Designing a helical minibinder against an Escherichia coli RHS repeat protein

This site poses the problem of covering an open sheet of β-strands on which aromatic and aliphatic side chains lie among charged ones. A binder has to bury the greasy patches while accommodating their polar neighbors. The target was an RHS repeat domain-containing protein from Escherichia coli, possibly a single domain of it.

Target sequence: VMGREHHTEYSGHDLPVKMRGPSGQSVRLQWQQHHKLSGIERAGTGAEGFRYDRHGNLLAWTDGNGVVWTMEYGPFDLPVARTDGEGHRWQYRYDKDTLQLTEVINPQGESYLYVLDN

Starting binder, 87 residues: MLLLRLRLRFRLKNKKNKPAALIIEQLFQVLRNILFMKGQPSKEQLEELRQEYFEIIDEIAEETGGIDVEEAKDIIKEIIAEILKQQ

Predicted starting complex, target first:
């Protein structure tokens, strides 16, 4: 058998942390509690990272170019803000009873109001 | 709710290789969250993400075997299509 066979390493929770195909290409995965994927590294691309709050919501994503994107969450784990890699912040408001999206506020503070029928 | 249905669909089709299916399901979750964080991604940005995640799925399938690659890719496309419809 060739020494280029598949190699998969697992965490103590039976989740793979490193995989390598026959061609030598590799994917390295990082994990945190509750089987949440916290990182992806691939040959030829930059590493990606993911961070979560204690409720399991994605708080931050570092893309393969090193750009960081963030989220904020409010009641019911609804996203209430996102901030792009340039710092532009978008905000979201919801109806307290139906939880439907009712307002988007752009980085300049301008509101876009929504009435969702379905 | 769509993501939960897609993850269940994938899970049911891949019961024989649960560890690989778990990895793929996390990719579905991550992709959906990334698409929301981007807000209104362009068609070009969506195509780049689709290609990237197809490559990751291919690499995982090559490493682990026994997962339904076609189903995983179909689900990626459905996630992206839903984002387009919401714009």
């Amino acid at each position: 058998v060739m020494g280029r066979e598949h190699h998969t390493e697992y965490s103590g929770h039976d989740l793979p942390v490193k995989m390598r195909g026959p061609s030598g290409q590799s994917v390295r995965l990082q994990w945190q509690q509750h089987h949440k994927l916290s990182g992806i590294e691939r040959a030829g691309t930059g590493a990606e990272g993911f961070r979560y709050d204690r409720h399991g919501n994605l708080l931050a994503w570092t893309d393969g170019n090193g750009v960081v994107w963030t989220m904020e969450y409010g009641p019911f784990d609804l996203p209430v803000a996102r901030t792009d890699g340039e710092g532009h912040r978008w905000q979201y408001r919801y109806d307290k009873d139906t939880l439907q999206l009712t307002e988007v506020i752009n980085p300049q503070g301008e509101s876009y109001l929504y009435v969702l029928d379905n | 709710m769509l993501l939960l249905r897609l993850r269940l669909r994938f899970r049911l089709k891949n019961k024989k290789n649960k560890p690989a299916a778990l990895i793929i399901e996390q990719l579905f979750q991550v992709l959906r969250n990334i698409l929301f964080m981007k807000g209104q991604p362009s068609k070009e940005q969506l195509e780049e993400l689709r290609q990237e995640y197809f490559e990751i799925i291919d690499e995982i399938a090559e490493e682990t075997g026994g997962i339904d690659v076609e189903e995983a890719k179909d689900i990626i496309k459905e996630i992206i299509a839903e984002i387009l419809k919401q714009q």

All structures were modeled, and every verdict on binding is a prediction drawn from the modeled interface, with nothing measured.

In the starting design, the binder's first helix lay along target Trp31, Phe50, Trp61, Trp69 and Met71, and its second helix faced target Met19, Val27 and Arg42. A script chose substitutions in the binder, and each candidate was built on and compared with the baseline, meaning the best design up to that point.

Candidate 1 combined Leu22Ala and Glu59Arg and was computed to be strongly unfavorable. No reliable pose emerged. Binder Leu22, in the first helix, had lacked a steady contact, whereas Glu59, in the second, had rested on target Val27 and formed a salt bridge with Arg42. An arginine there might repel Arg42, though losing Leu22 could also have disturbed the binder's fold.

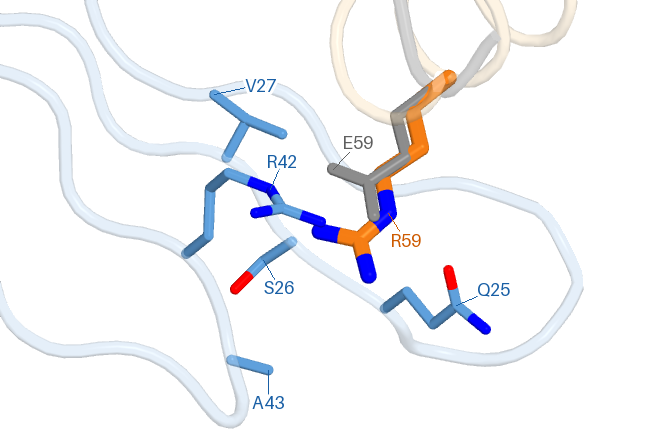
Glu59Arg, laid onto the earlier pose near target Val27 and Arg42, with the old side chain gray, the new one orange and target residues blue. Here and below, any dashes link polar atoms that lie close in one sampled model; a bond that most other predictions lack is treated as absent in the text.

For candidate 2, Gln26Lys with Glu62Asp, the computed effect was also strongly unfavorable, and the binder could not be placed with confidence. Binder Gln26 had leaned on target Trp31, and Glu62 on target His6 and Pro22. Adding a charge at one site and shortening the other may have spoiled the fit, but no new contacts were available to confirm this.

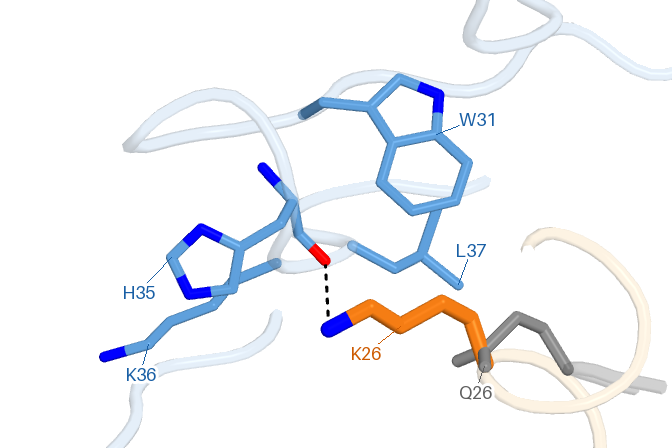
Gln26Lys beside target Trp31, His35, Lys36 and Leu37.

Leu12Lys and Glu59Leu, in candidate 3, were computed to be strongly favorable and entered the baseline. Binder position 12, in a loop, had no steady target contact before or after. Leu59 gave up the salt bridge to target Arg42 and settled against Gln25 and Val27. Covering the valine with a hydrocarbon side chain was plausibly worth more than an exposed ion pair, although the substitution was not tested alone.

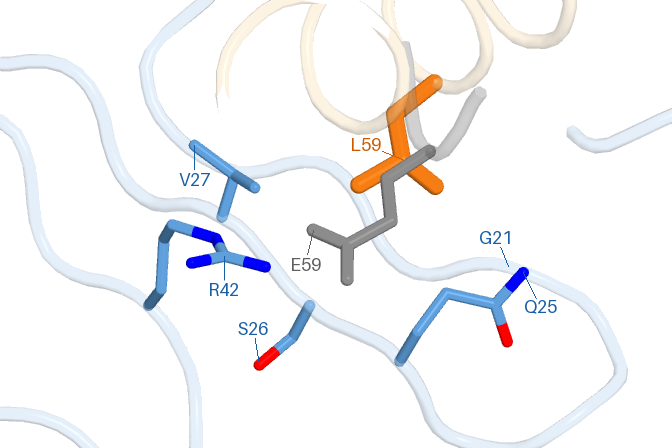
Glu59Leu with target Gln25, Val27 and Arg42.

Candidate 4 introduced Ile34Gln and Lys38Leu in the first helix, a pair computed to be favorable, and became the baseline. Binder Gln34 kept isoleucine's partners, target Phe50 and Trp61, while Leu38 kept lysine's, Trp61 and Trp69. Nearby, binder Met37 gained contact with target Ala60, and binder Phe36 lost contact with target Arg82. Leucine may cover the tryptophans without the cost of partly burying a charge, but the two contributions could not be separated.

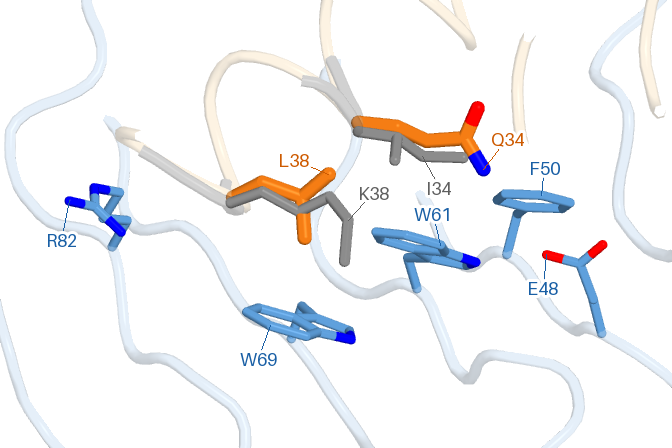
Ile34Gln and Lys38Leu against target Phe50, Trp61 and Trp69.

Phe36Val with Met37Asn made candidate 5, which was computed to be highly unfavorable. Binder Phe36 had spanned target Met71, Pro79 and Tyr92, but valine reached only Met71. Binder Met37 had nestled among target Leu58, Ala60, Trp61, Trp69, Thr70 and Met71, with a backbone hydrogen bond to Arg82. Asparagine retained Trp69 and Met71 and bonded to the Thr70 backbone. The smaller side chains apparently left much of this hydrophobic patch unfilled.

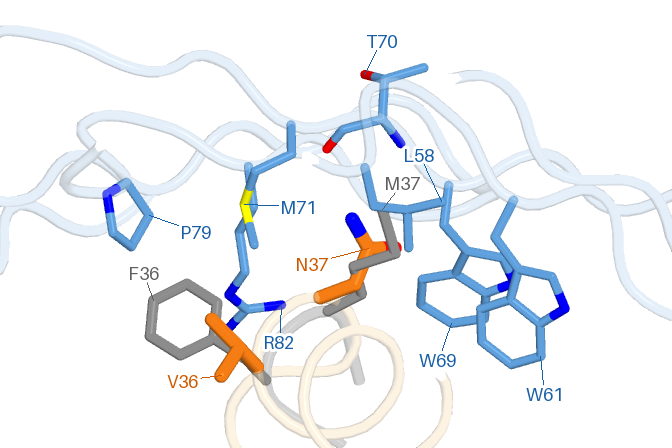
Phe36Val and Met37Asn among target Trp61, Trp69, Thr70, Met71 and Pro79.

Candidate 6 carried Leu27Asn and Ile60Val, and its computed effect was unfavorable. Binder position 27 only grazed the target in either form. At position 60, in the second helix, the shorter valine nearly lost hold of target Met19. The pose also shifted, taking binder Val30 off target Leu37 and binder Gln34 off target Phe50, so the cost may have been spread across the interface.

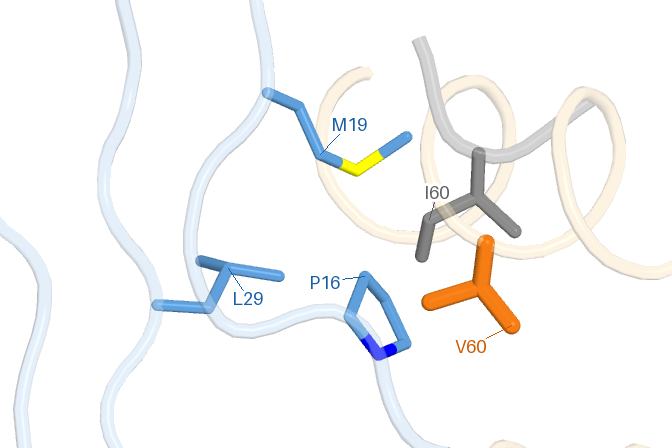
Ile60Val near target Pro16, Met19 and Leu29.

In candidate 7, Gln34Met and Phe36Met were computed to be unfavorable. Binder Met34 met the same target rings as glutamine, Phe50 and Trp61. Met36, however, merely brushed target Met71, Pro79 and Arg82 and no longer reached Tyr92, while binder Met37 lost target Trp61. A flexible chain seemed a poor replacement for the broad face of phenylalanine.

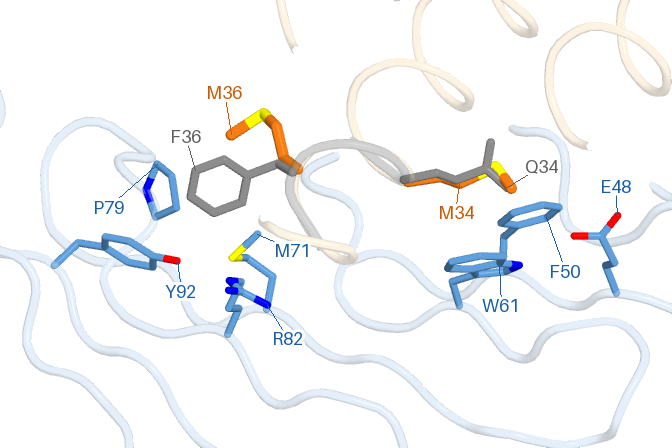
Gln34Met and Phe36Met with target Phe50, Trp61, Met71, Pro79 and Tyr92.

The computed result for candidate 8, Gln34Glu plus Leu38Ile, was likewise unfavorable. Binder Glu34 stayed on target Phe50 and Trp61 and formed a hydrogen bond to the tryptophan, but it brought a negative charge close to target Glu48. Ile38 kept target Trp61 and Trp69 and added a backbone hydrogen bond to Arg82. Charge repulsion, or the poorer fit of a β-branched residue in a helix, may have outweighed the new bonds.

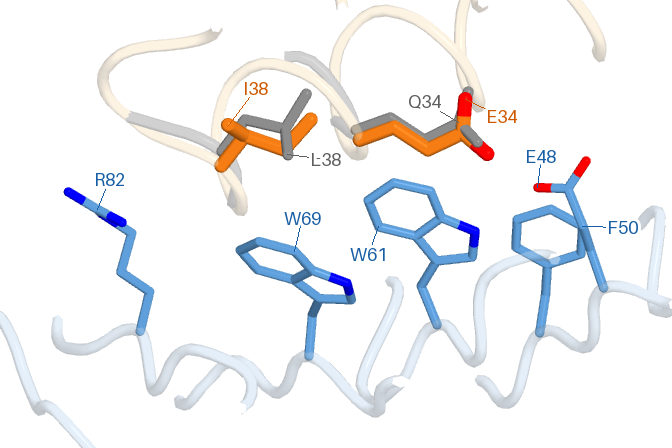
Gln34Glu and Leu38Ile near target Glu48, Phe50, Trp61 and Trp69.

Candidate 9, with Gln26Asn and Glu63Asp, was computed to be about neutral and was not kept. Binder Asn26 traded contact with target Lys36 for a hydrogen bond to the His35 backbone. Binder Glu63 had only skimmed target Met19, whereas Asp63 lay against His6 and bonded to Thr8 and Tyr10. Exposed hydrogen bonds often just replace bonds to water, which could explain the lack of gain.

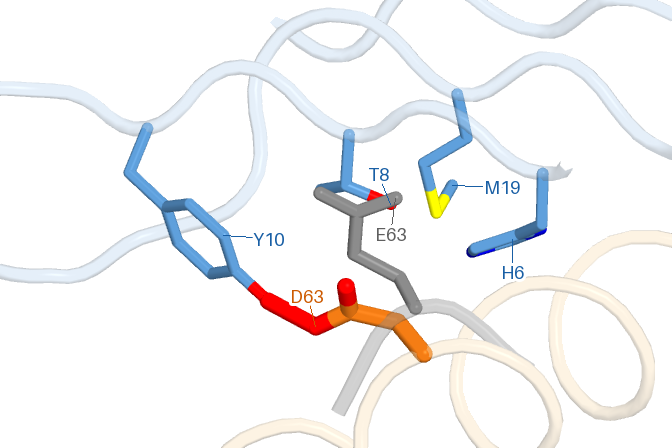
Glu63Asp with target His6, Thr8, Tyr10 and Met19.

Gln34Met and Ile60Val came together in candidate 10 and were computed to be strongly unfavorable. Binder position 34 still touched target Phe50 and Trp61, and position 60 still touched target Met19, so the contacts did not explain the drop. Each substitution had also appeared in an earlier unfavorable pair, but neither was isolated.

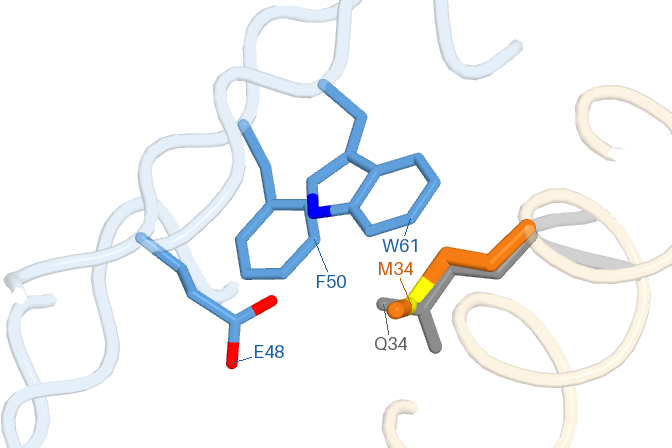
Gln34Met beside target Glu48, Phe50 and Trp61.

Candidate 11 paired Leu38Tyr with Ile56Phe, and the computed change was severely unfavorable. Binder Tyr38 held target Trp61 but lost Trp69. In the second helix, Phe56 kept target Ile40 and exchanged Val27 for Leu29, while the salt bridge to target Arg42 passed from binder Glu55 to Glu52. The rings may have been too bulky for spaces that aliphatic side chains had filled.

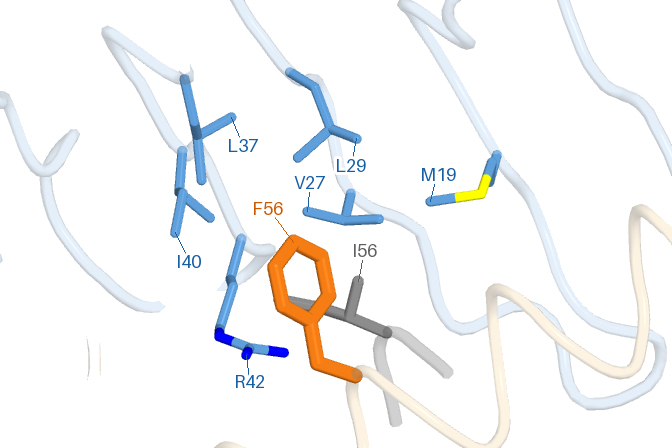
Ile56Phe among target Val27, Leu29, Ile40 and Arg42.

Pro19Ile, Val30Ile and Glu62Gln, in candidate 12, were computed to be favorable, and all passed into the baseline. Binder Ile19 lightly touched target Asp14 and Leu15, where proline had made no steady contact. The larger Ile30 kept valine's partners, target Leu37 and Phe50. Gln62 rested on target His6, whereas glutamate had only grazed Gly21 and Pro22. Binder Gln26 and Glu63 gained hydrogen bonds to the target's Leu37 backbone and His6, respectively, although binder Gln34 left target Phe50. Fuller packing and a more regular first helix may both have helped, with no single substitution clearly responsible.

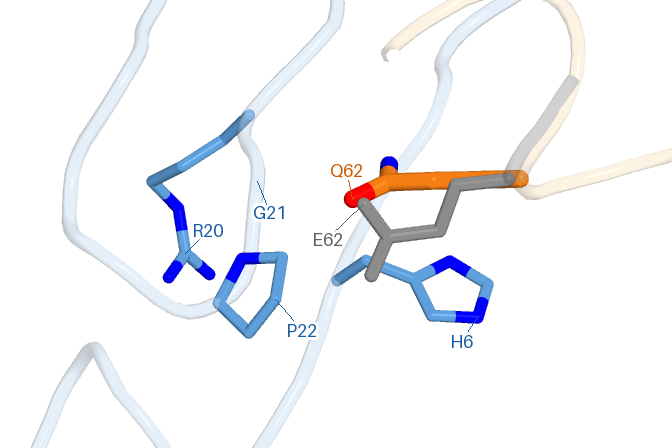
Glu62Gln near target His6, Gly21 and Pro22.

Candidate 13 contained Ile23Val, Glu52Leu and Ala72Ser, whose computed effect was roughly neutral, so the baseline stood. Binder Val23 kept target Trp31 but lost Leu15 and Pro16. Leu52 stayed against target Arg42, added Ile40 and removed a negative charge near Glu48. Position 72, in the third helix, had no steady target contact in either form. Small gains and losses may have canceled.

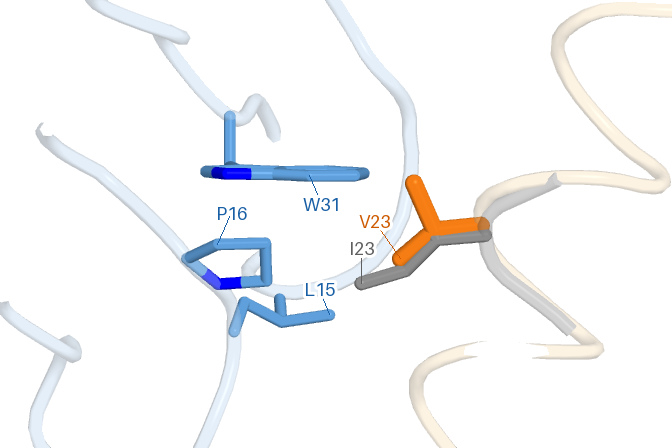
Ile23Val with target Leu15, Pro16 and Trp31.

With Met37Gln and Ile56Phe, candidate 14 was computed to be strongly unfavorable. It yielded no dependable pose. A polar amide had replaced the binder methionine lodged among target Leu58, Trp61, Trp69 and Met71, and a ring had replaced the isoleucine on target Val27 and Ile40. Either could have been responsible, as candidates 5 and 11 also suggested.

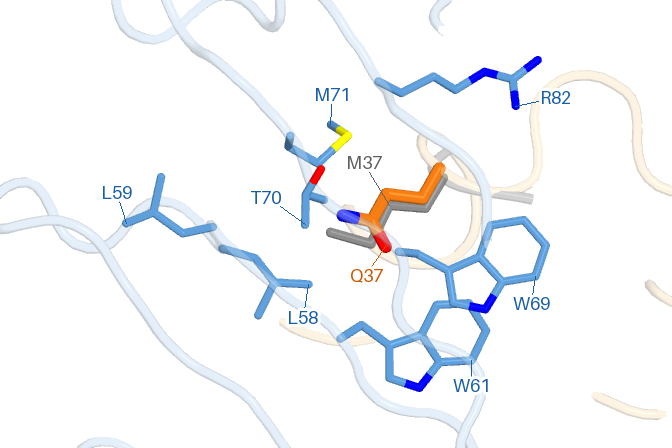
Met37Gln among target Leu58, Trp61, Trp69 and Met71.

Ile30Tyr and Gly39Trp gave candidate 15 a computed effect that was strongly unfavorable. Binder Tyr30 kept target Leu37 and Phe50, spread over Ser38 through Ile40 and formed a hydrogen bond to Glu48. Trp39, in a loop, covered target Arg82 and Tyr92, where glycine had just skimmed Arg82. Yet the pose moved, and binder Ile23, Gln26 and Phe36 lost their links to target Leu15, the His35 backbone and Arg82, respectively. The added bulk probably displaced the helix.

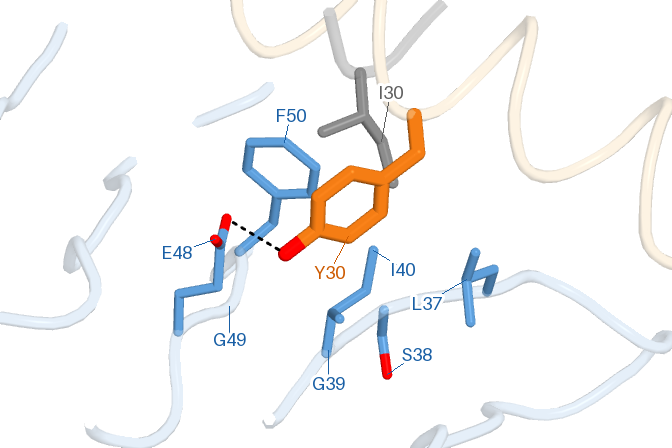
Ile30Tyr with target Leu37, Ile40, Glu48 and Phe50.

Candidate 16, Leu3Glu with Ile23Val, was computed to make little difference and was set aside. Binder position 3, in a loop, made no steady target contact before or after. Val23 lost target Leu15 but kept Pro16 and Trp31. Together with candidate 13, this suggested that position 23 tolerated a slightly smaller side chain.

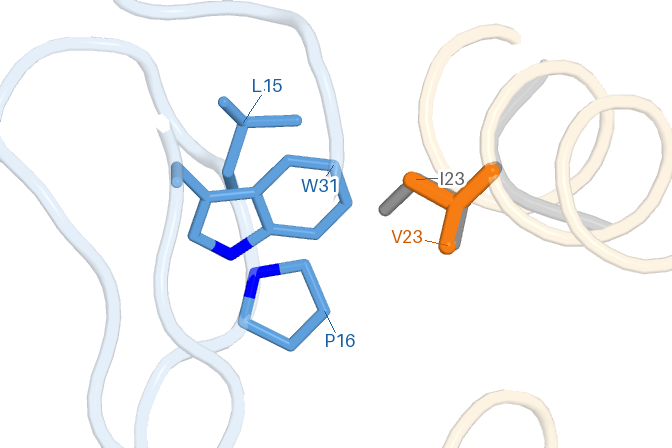
Ile23Val beside target Leu15, Pro16 and Trp31.

The best design overall was candidate 12, carrying Leu12Lys, Pro19Ile, Val30Ile, Ile34Gln, Lys38Leu, Glu59Leu and Glu62Gln. It was computed to be far more favorable than the start, and its interface was predicted with confidence.

Final sequence: MLLLRLRLRFRKKNKKNKIAALIIEQLFQILRNQLFMLGQPSKEQLEELRQEYFEIIDLIAQETGGIDVEEAKDIIKEIIAEILKQQ

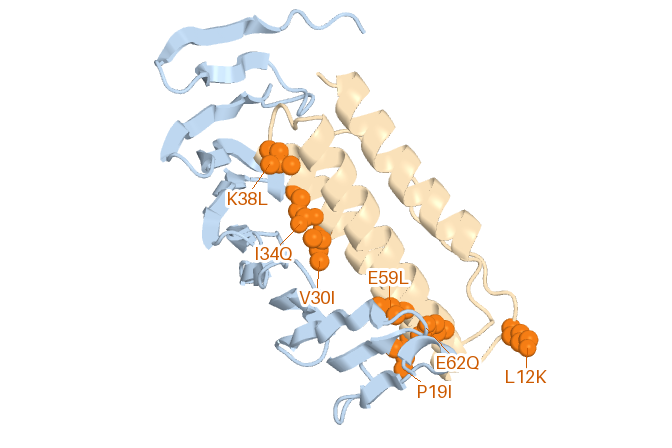
The final complex, with the target pale blue, the binder pale orange and side chains that differ from the start as orange spheres.

The predictions favored a binder anchored by closely fitted hydrophobic side chains, although every substitution was tested in combination. On the first helix, that meant an aromatic Phe36 over target Met71, Pro79 and Tyr92, a long nonpolar Met37 among target Leu58, Trp61, Trp69 and Met71, and Leu38 on the same tryptophans. Binder Ile30 suited target Leu37 and Phe50, neutral Gln34 suited target Trp61, and either isoleucine or valine at position 23 served for target Trp31.

On the second helix, the predictions favored aliphatic Ile56, Leu59 and Ile60 over target Met19, Val27 and Ile40. Polar residues lined the edges, with binder Glu55 pairing with target Arg42, and binder Gln62 and Glu63 meeting target His6. The changes to avoid, on this evidence, were smaller or polar residues at binder positions 36 and 37, aromatic rings at 30, 38, 39 or 56, methionine or glutamate at 34, valine at 60 and arginine at 59. Additional contacts did not by themselves improve predicted binding, particularly when the pose shifted.